# Side-chain changes in a minibinder against PilZ

The site on pilus assembly protein PilZ from Xanthomonadales poses a mixed chemical problem. Its strands and loops place hydrophobic side chains among acidic, basic and neutral polar ones, so a binder has to cover the greasy surface while leaving the polar groups with either a partner or access to water.

Target sequence: MEHRRSKRRSVENAIPVINTMTGQVLGQVGNLSVDGLMLIANKPVKSNALYQLSFHIEDSRGLPVAIEMGCHEQWSEVAQTGQFWAGFRIIDIAARDLDLLAAWVDNEG

The starting design was a helical minibinder of 64 residues.

Starting sequence: MPEYRGEFRRILDEFLEALERGEGSPEEIIEEYARRGGEFLEEYPDALKELLRDMAEDFLRRRQ

The two are predicted to dock like this:
Amino acid sequence: MEHRRSKRRSVENAIPVINTMTGQVLGQVGNLSVDGLMLIANKPVKSNALYQLSFHIEDSRGLPVAIEMGCHEQWSEVAQTGQFWAGFRIIDIAARDLDLLAAWVDNEG
Amino acid sequence: MPEYRGEFRRILDEFLEALERGEGSPEEIIEEYARRGGEFLEEYPDALKELLRDMAEDFLRRRQ
């Protein structure tokens, strides 16, 4: 297969996602992969926008670690719940943060 | 490429610092950092410039 989608992991507990340039919560994590983020928000997310985002996941010891990523909004829709779903592609992420993300995604917790 | 990792945050931080120091008009600073960021993010030139413009507007609003 020439192309394969990255594994996605959903979250059981709310993980707030912070816009680091404003310090404000943009939404919460719906699911993650090594190349993407699905966000759940109470407000519309700006189409085709770039963001520098941060949130906490757990490392292999169960301890919270912050990761940061540059993201590009690729799609959005209104869910039947009235919340806004938005999909992001990860466009920049430090090597350490990518390693933590990959471990978290592979460890279905 | 390794140099794309972490570069986005660094470019945005430097942009805000340039605005704070008044290293040109906001328009001049936007153009300089759109050019620098565009060398890193070749696929998103319009989205980057729009982000920088929004950040400058927010910065100026907070100075009132």

All structures and binding outcomes described here came from computation, and none was measured. Each variant made one change to the baseline, meaning the best design up to that point.

## D13R

The first change replaced the binder's D13, in helix 1, with arginine. The aspartate only grazed target M21.

The change was predicted to be deleterious, and the starting design remained the baseline. R13 found no stable partner, while binder R9 gained packing against target E68 and lost it against target M21. A new positive charge one helical turn from R9 may have been unfavorable, although the contacts alone did not establish the cause.

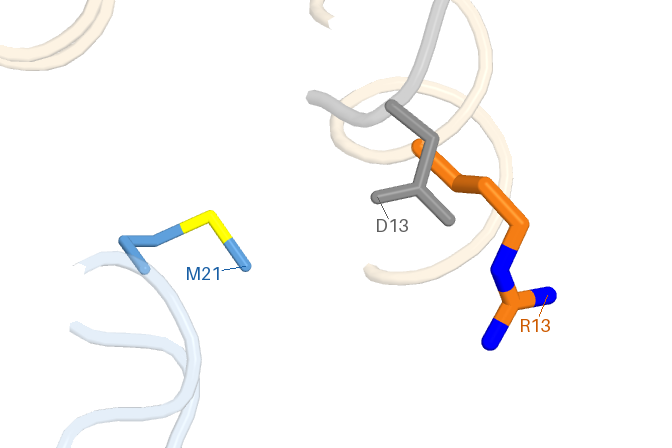
D13R is shown near target M21, with the old side chain in gray, the new one in orange and the target residue in blue. Dashes in these pictures mark polar contacts in a single prediction; the text goes by what most predictions agree on, which may be fewer bonds.

## Y4E

Y4, in the binder's N-terminal loop, had no persistent contact with the target. It was changed to glutamate.

This variant outperformed the starting design in silico and became the baseline. E4 only brushed target A94, too little to explain the gain. A charged side chain may have suited this loop better than an aromatic ring with no target surface to cover.

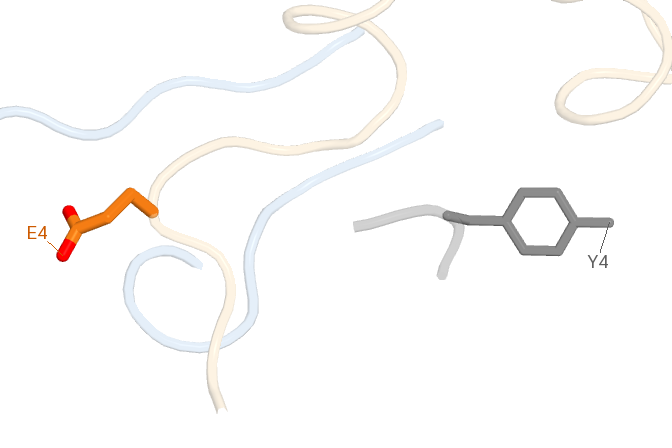
Y4E is shown with the old binder overlaid on the new pose and no target residue near enough to draw.

## R5A

In the same binder loop, R5 lightly touched target E68 and A94. The change shortened it to alanine.

R5A was expected to hurt and was not kept. A5 still grazed target A94 but no longer reached E68. Since opposite charges attract even without close contact, the arginine may have offered a loose electrostatic benefit near that target glutamate.

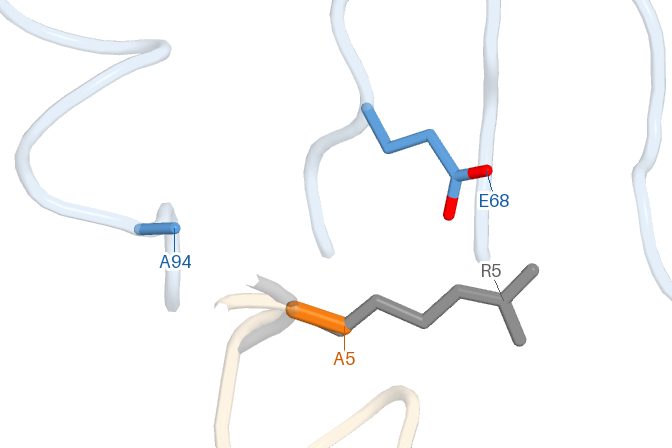
R5A is shown with target E68 and A94.

## R9E

Binder R9, in helix 1, lay against target M21 and Q52 and formed a salt bridge with target E68. Glutamate reversed its charge.

The variant underperformed by a wide margin in silico, leaving the baseline unchanged. E9 still rested against target Q52, but the M21 contact and the salt bridge were gone, and its carboxylate sat close to that of target E68. Turning attraction into repulsion probably caused much of the loss. The shorter side chain also offered less aliphatic surface to the methionine.

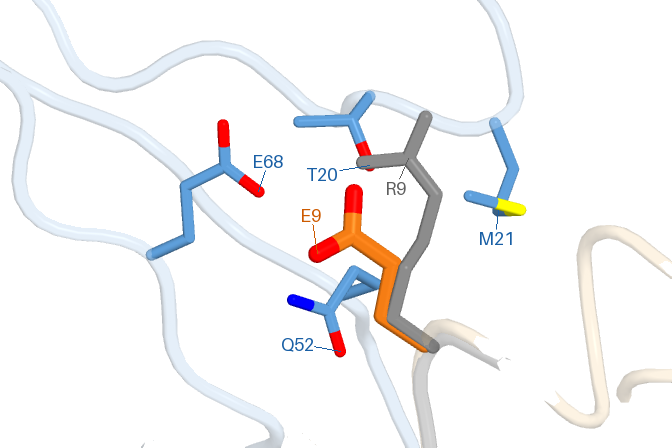
R9E is shown with target T20, M21, Q52 and E68.

## E39R

E39, in the binder's helix 3, made no lasting contact with the target. It was replaced with arginine.

The change was predicted to be beneficial and joined Y4E in the baseline. R39 formed a salt bridge with target D92 and a hydrogen bond to the backbone of target I91. Nearby, binder F40 took over from L41 in packing against I91. Arginine likely suited this spot because its long side chain ends in a group that can both pair with a carboxylate and donate a hydrogen bond to a backbone carbonyl.

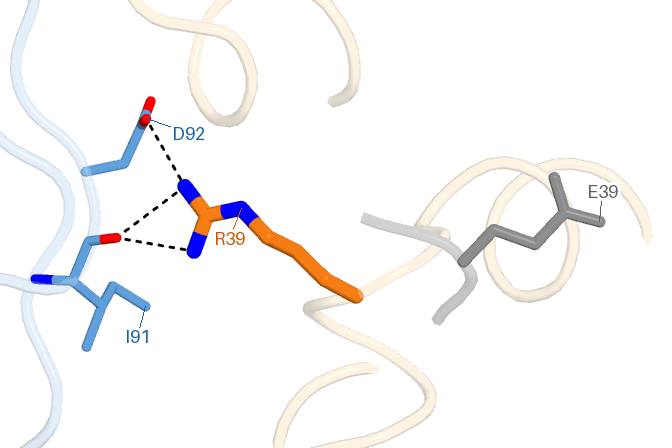
E39R is shown with target I91 and D92.

## R36E

This change put glutamate in place of binder R36, a helix 2 residue with no regular partner on the target.

R36E underperformed in silico and was set aside. E36 also stayed clear of the target, so contacts did not explain the result. The charge reversal might have altered longer-range electrostatics or interactions within the binder.

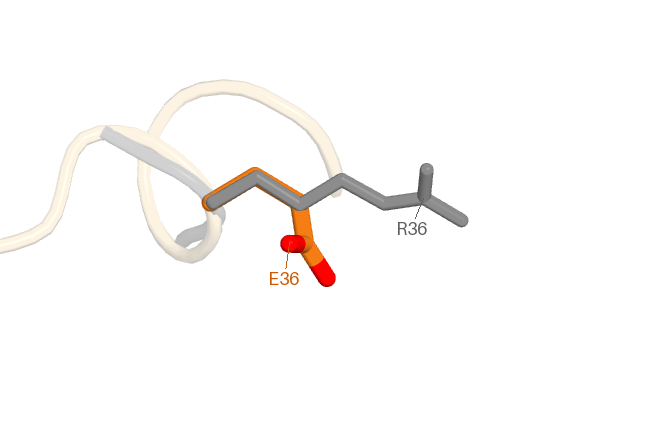
R36E is shown with no target residue close enough to draw.

## M1P

The binder's first residue, M1, sat in a loop and did not engage the target. It was changed to proline.

The prediction was neutral, and the baseline kept M1. P1 did not engage the target either, suggesting that this end of the chain contributed little to the interface.

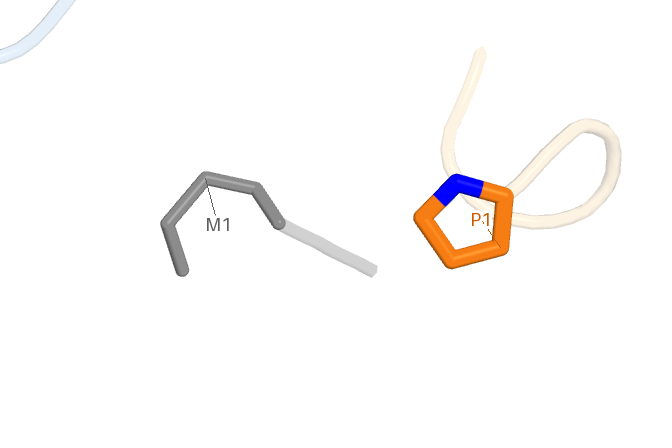
M1P is shown with the old binder laid over the new pose and no target residue within drawing range.

## I29V

Binder I29, in helix 2, had no sustained target contact. Valine shortened it by one carbon.

The variant performed about like the baseline in silico and was not adopted. V29 remained off the interface, and the binder probably accommodated this small exchange between branched hydrophobic residues.

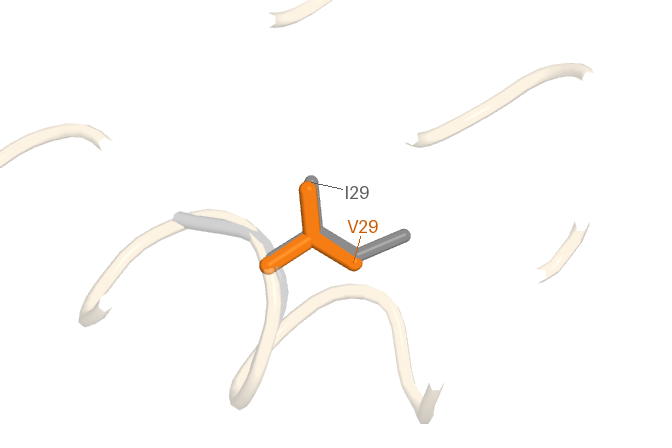
I29V is shown without target residues, none being near enough.

## P2W

P2, in the binder's N-terminal loop, lacked a stable target contact. It was replaced with tryptophan.

This change was expected neither to help nor to hurt, so proline stayed. W2 did not settle onto the target, and its large ring presumably had nothing useful to cover.

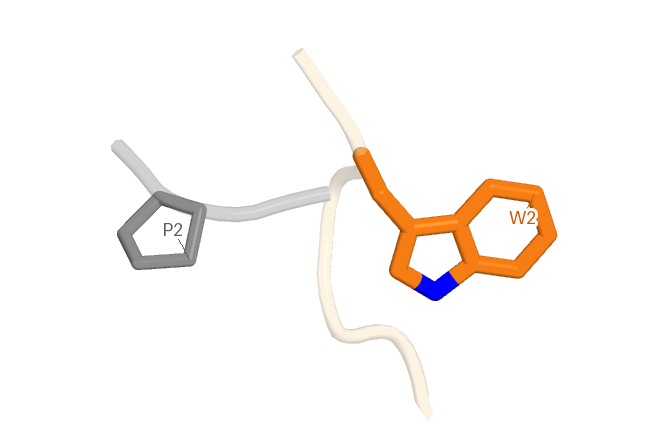
P2W is shown with the old binder superimposed on the new pose and no target residue close enough to include.

## P2Y

The same binder proline, still without a target partner, was changed to tyrosine.

P2Y was predicted to be neutral and was not carried forward. Y2 made no consistent target contact. Together with M1P and P2W, this suggested that the tip of the chain was fairly indifferent to side-chain identity.

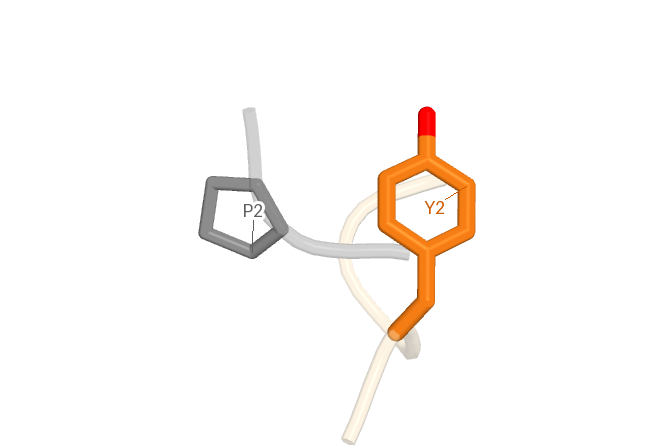
P2Y is shown with the old binder overlaid on the new pose and no target residue in drawing range.

## R39L

Binder R39 paired with target D92 and hydrogen-bonded to the backbone of target I91. This variant put leucine at that helix 3 position.

It underperformed in silico, and the baseline retained arginine. L39 had no steady hold on the target. Packing against target I91 passed from binder F40 back to L41, and binder E50 lost its packing against target K46. A new salt bridge between binder E43 and target R89 apparently did not compensate. The likeliest cause was that leucine could supply neither the charge nor the hydrogen bond of arginine.

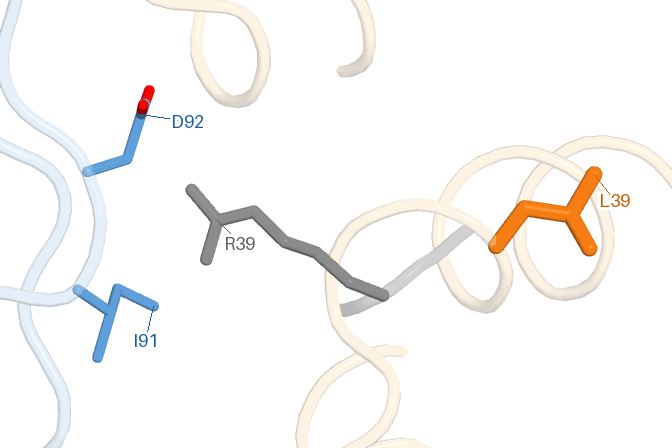
R39L is shown with target I91 and D92.

## R39M

Methionine, long and flexible but uncharged, next replaced binder R39, the partner of target D92 and the I91 backbone.

The change was predicted to be deleterious, and R39 again stayed. M39 formed no lasting target contact. As with leucine, binder L41 replaced F40 against target I91, and binder E50 lost packing against target K46. Taken together, glutamate, leucine and methionine suggested that arginine's advantage came from its positive, hydrogen-bonding tip.

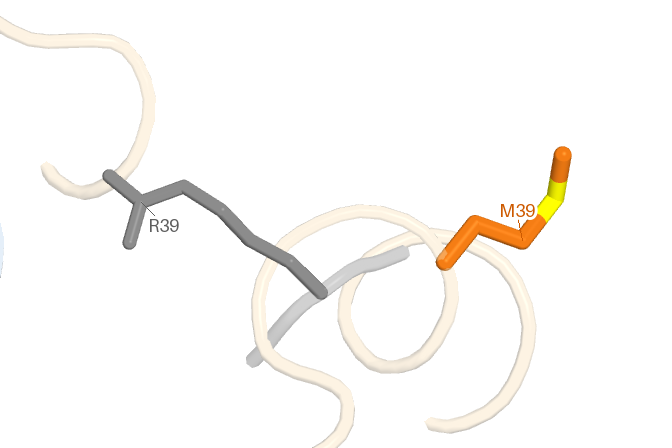
R39M is shown with the old binder laid onto the new pose and no target residue near enough to appear.

## L48F

Binder L48, in helix 4, rested against target L50. The change enlarged it to phenylalanine.

In silico, the variant roughly matched the baseline, which kept leucine. F48 lay against the same target residue. Either hydrophobic side chain seemed able to cover it, and the larger ring gained no additional partner.

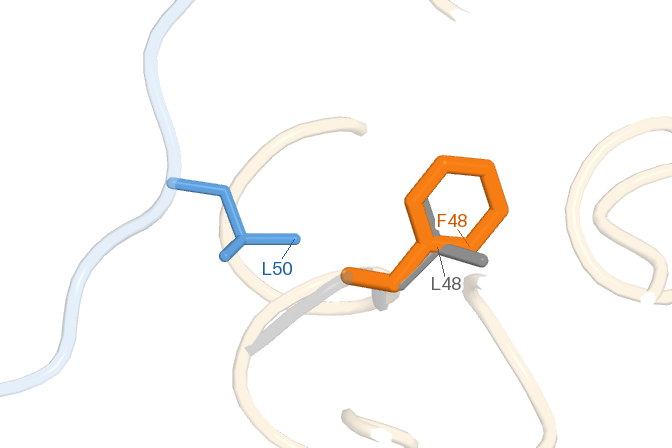
L48F is shown with target L50.

## D13V

Binder D13, with its glancing contact from helix 1 to target M21, was changed to valine.

The outcome was predicted to be neutral, and the baseline did not change. V13 had no stable target contact. Binder R5 gained a salt bridge with target E68, while binder R9 lost its packing against target M21. That packing had also disappeared in D13R, so its loss could not alone account for the different outcomes. The added positive charge may have been the problem in D13R, or the new salt bridge may have offset a loss here.

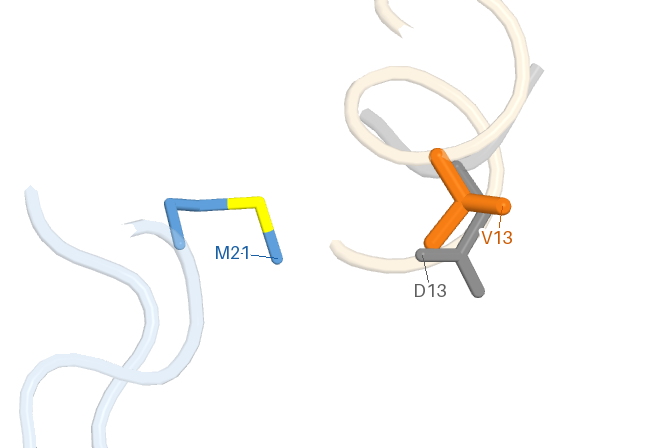
D13V is shown with target M21.

## F8R

Binder F8, in helix 1, packed against target L50, Q52, G70 and D92, and made a backbone hydrogen bond to D92. It was replaced with arginine.

F8R was predicted to be strongly deleterious and was discarded. The variant could not be placed reliably on the target, so no new contacts could be assigned. The phenyl ring had probably anchored the interface by lying across the target's strands, where a flexible, charged side chain would be costly to bury.

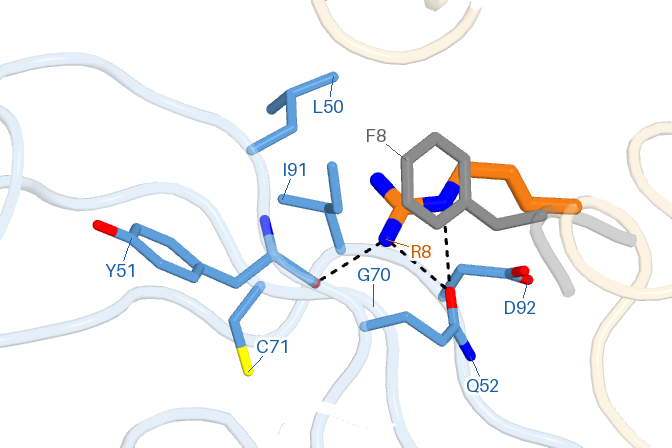
F8R is shown with target L50, Y51, Q52, G70, C71, I91 and D92.

## D54I

Binder D54, in helix 4, formed a salt bridge with target K46. This change substituted isoleucine.

The substitution was expected to hurt, and aspartate was retained. I54 only skimmed target K46. The salt bridge was lost, but the penalty may instead have come from placing a hydrophobic, β-branched residue at a helical position beside a charged group.

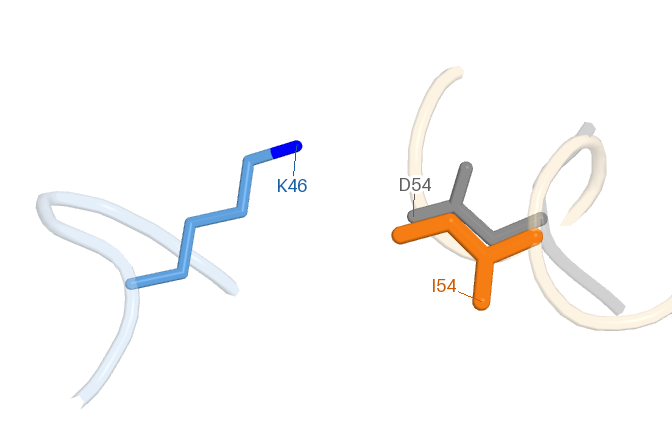
D54I is shown with target K46.

## G6A

G6, in the binder loop before helix 1, made faint contact with target D92 and A94. Alanine added a methyl group.

The variant came out about level with the baseline in silico and was not kept. A6 packed against target D92, I93 and A94, so closer contact brought no predicted gain. Losing glycine's backbone freedom may have cancelled the benefit of the packing.

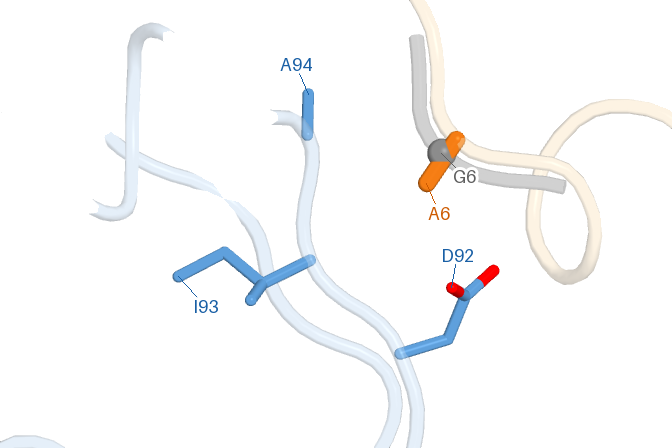
G6A is shown with target D92, I93 and A94.

## D54Q

Glutamine replaced binder D54, the helix 4 salt-bridge partner of target K46.

This change was predicted to be neutral, and the baseline kept D54. Q54 made no persistent target contact, which implied that the salt bridge was dispensable. Compared with isoleucine, glutamine is polar and better suited to a helix, and either property could explain why it was tolerated.

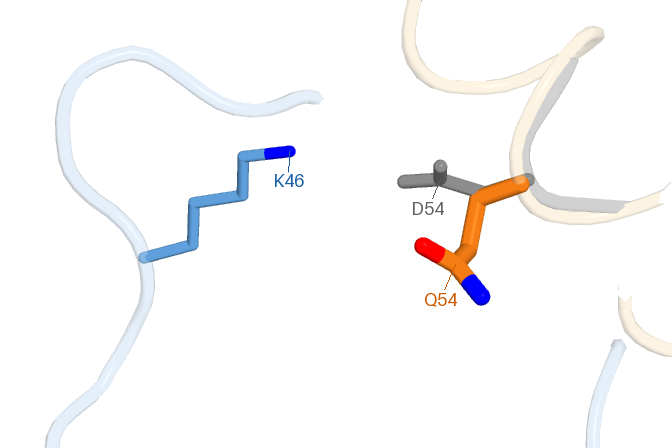
D54Q is shown with target K46.

## The resulting design

The best design overall carried Y4E and E39R. It outperformed the starting design by a large margin in silico, and its interface was predicted with confidence.

Final sequence: MPEERGEFRRILDEFLEALERGEGSPEEIIEEYARRGGRFLEEYPDALKELLRDMAEDFLRRRQ

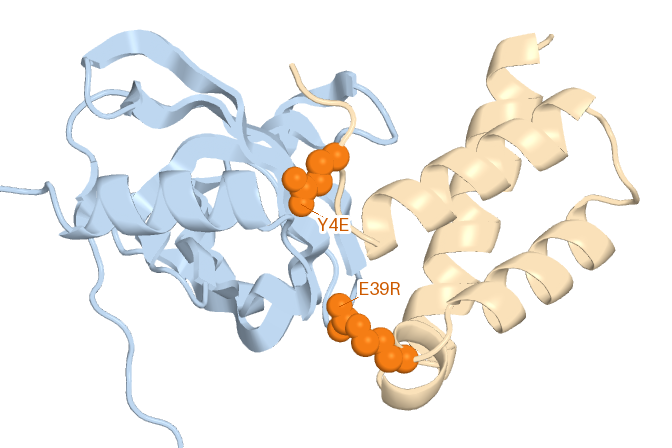
The whole final complex is shown with the target in pale blue, the binder in pale orange and the side chains changed by Y4E and E39R as orange spheres.

## What this target wants from a binder

The predictions favored a hydrophobic center bordered by well-matched charges. Binder F8 lay across target L50, Q52, G70 and D92, with backbone hydrogen bonds linking binder E7 and F8 to D92. Binder Y44, A47, L48 and L51 also covered target L50, and position 48 accepted either leucine or phenylalanine. Binder F40 and Y44 met target I91, while binder L12 and M55 met target M21. Of these positions only 8 and 48 were varied, so the importance of the others rested on modelled contacts alone.

At the border, the predictions favored arginine at binder position 9, facing target E68, and at position 39, facing target D92 and the I91 backbone. Binder position 54, near target K46, did about equally well with aspartate or glutamine, suggesting a preference for a polar side chain. Binder E4, R5 and R36 were each preferred to the one alternative compared, despite little or no target contact, while the changes tried at positions 1, 2, 6 and 29 made little difference.

The predictions argued most strongly against replacing the binder's aromatic ring at position 8 with a charged side chain, and against an acid at position 9. They also disfavored an acidic or hydrophobic residue at 39, isoleucine at 54 and arginine at 13.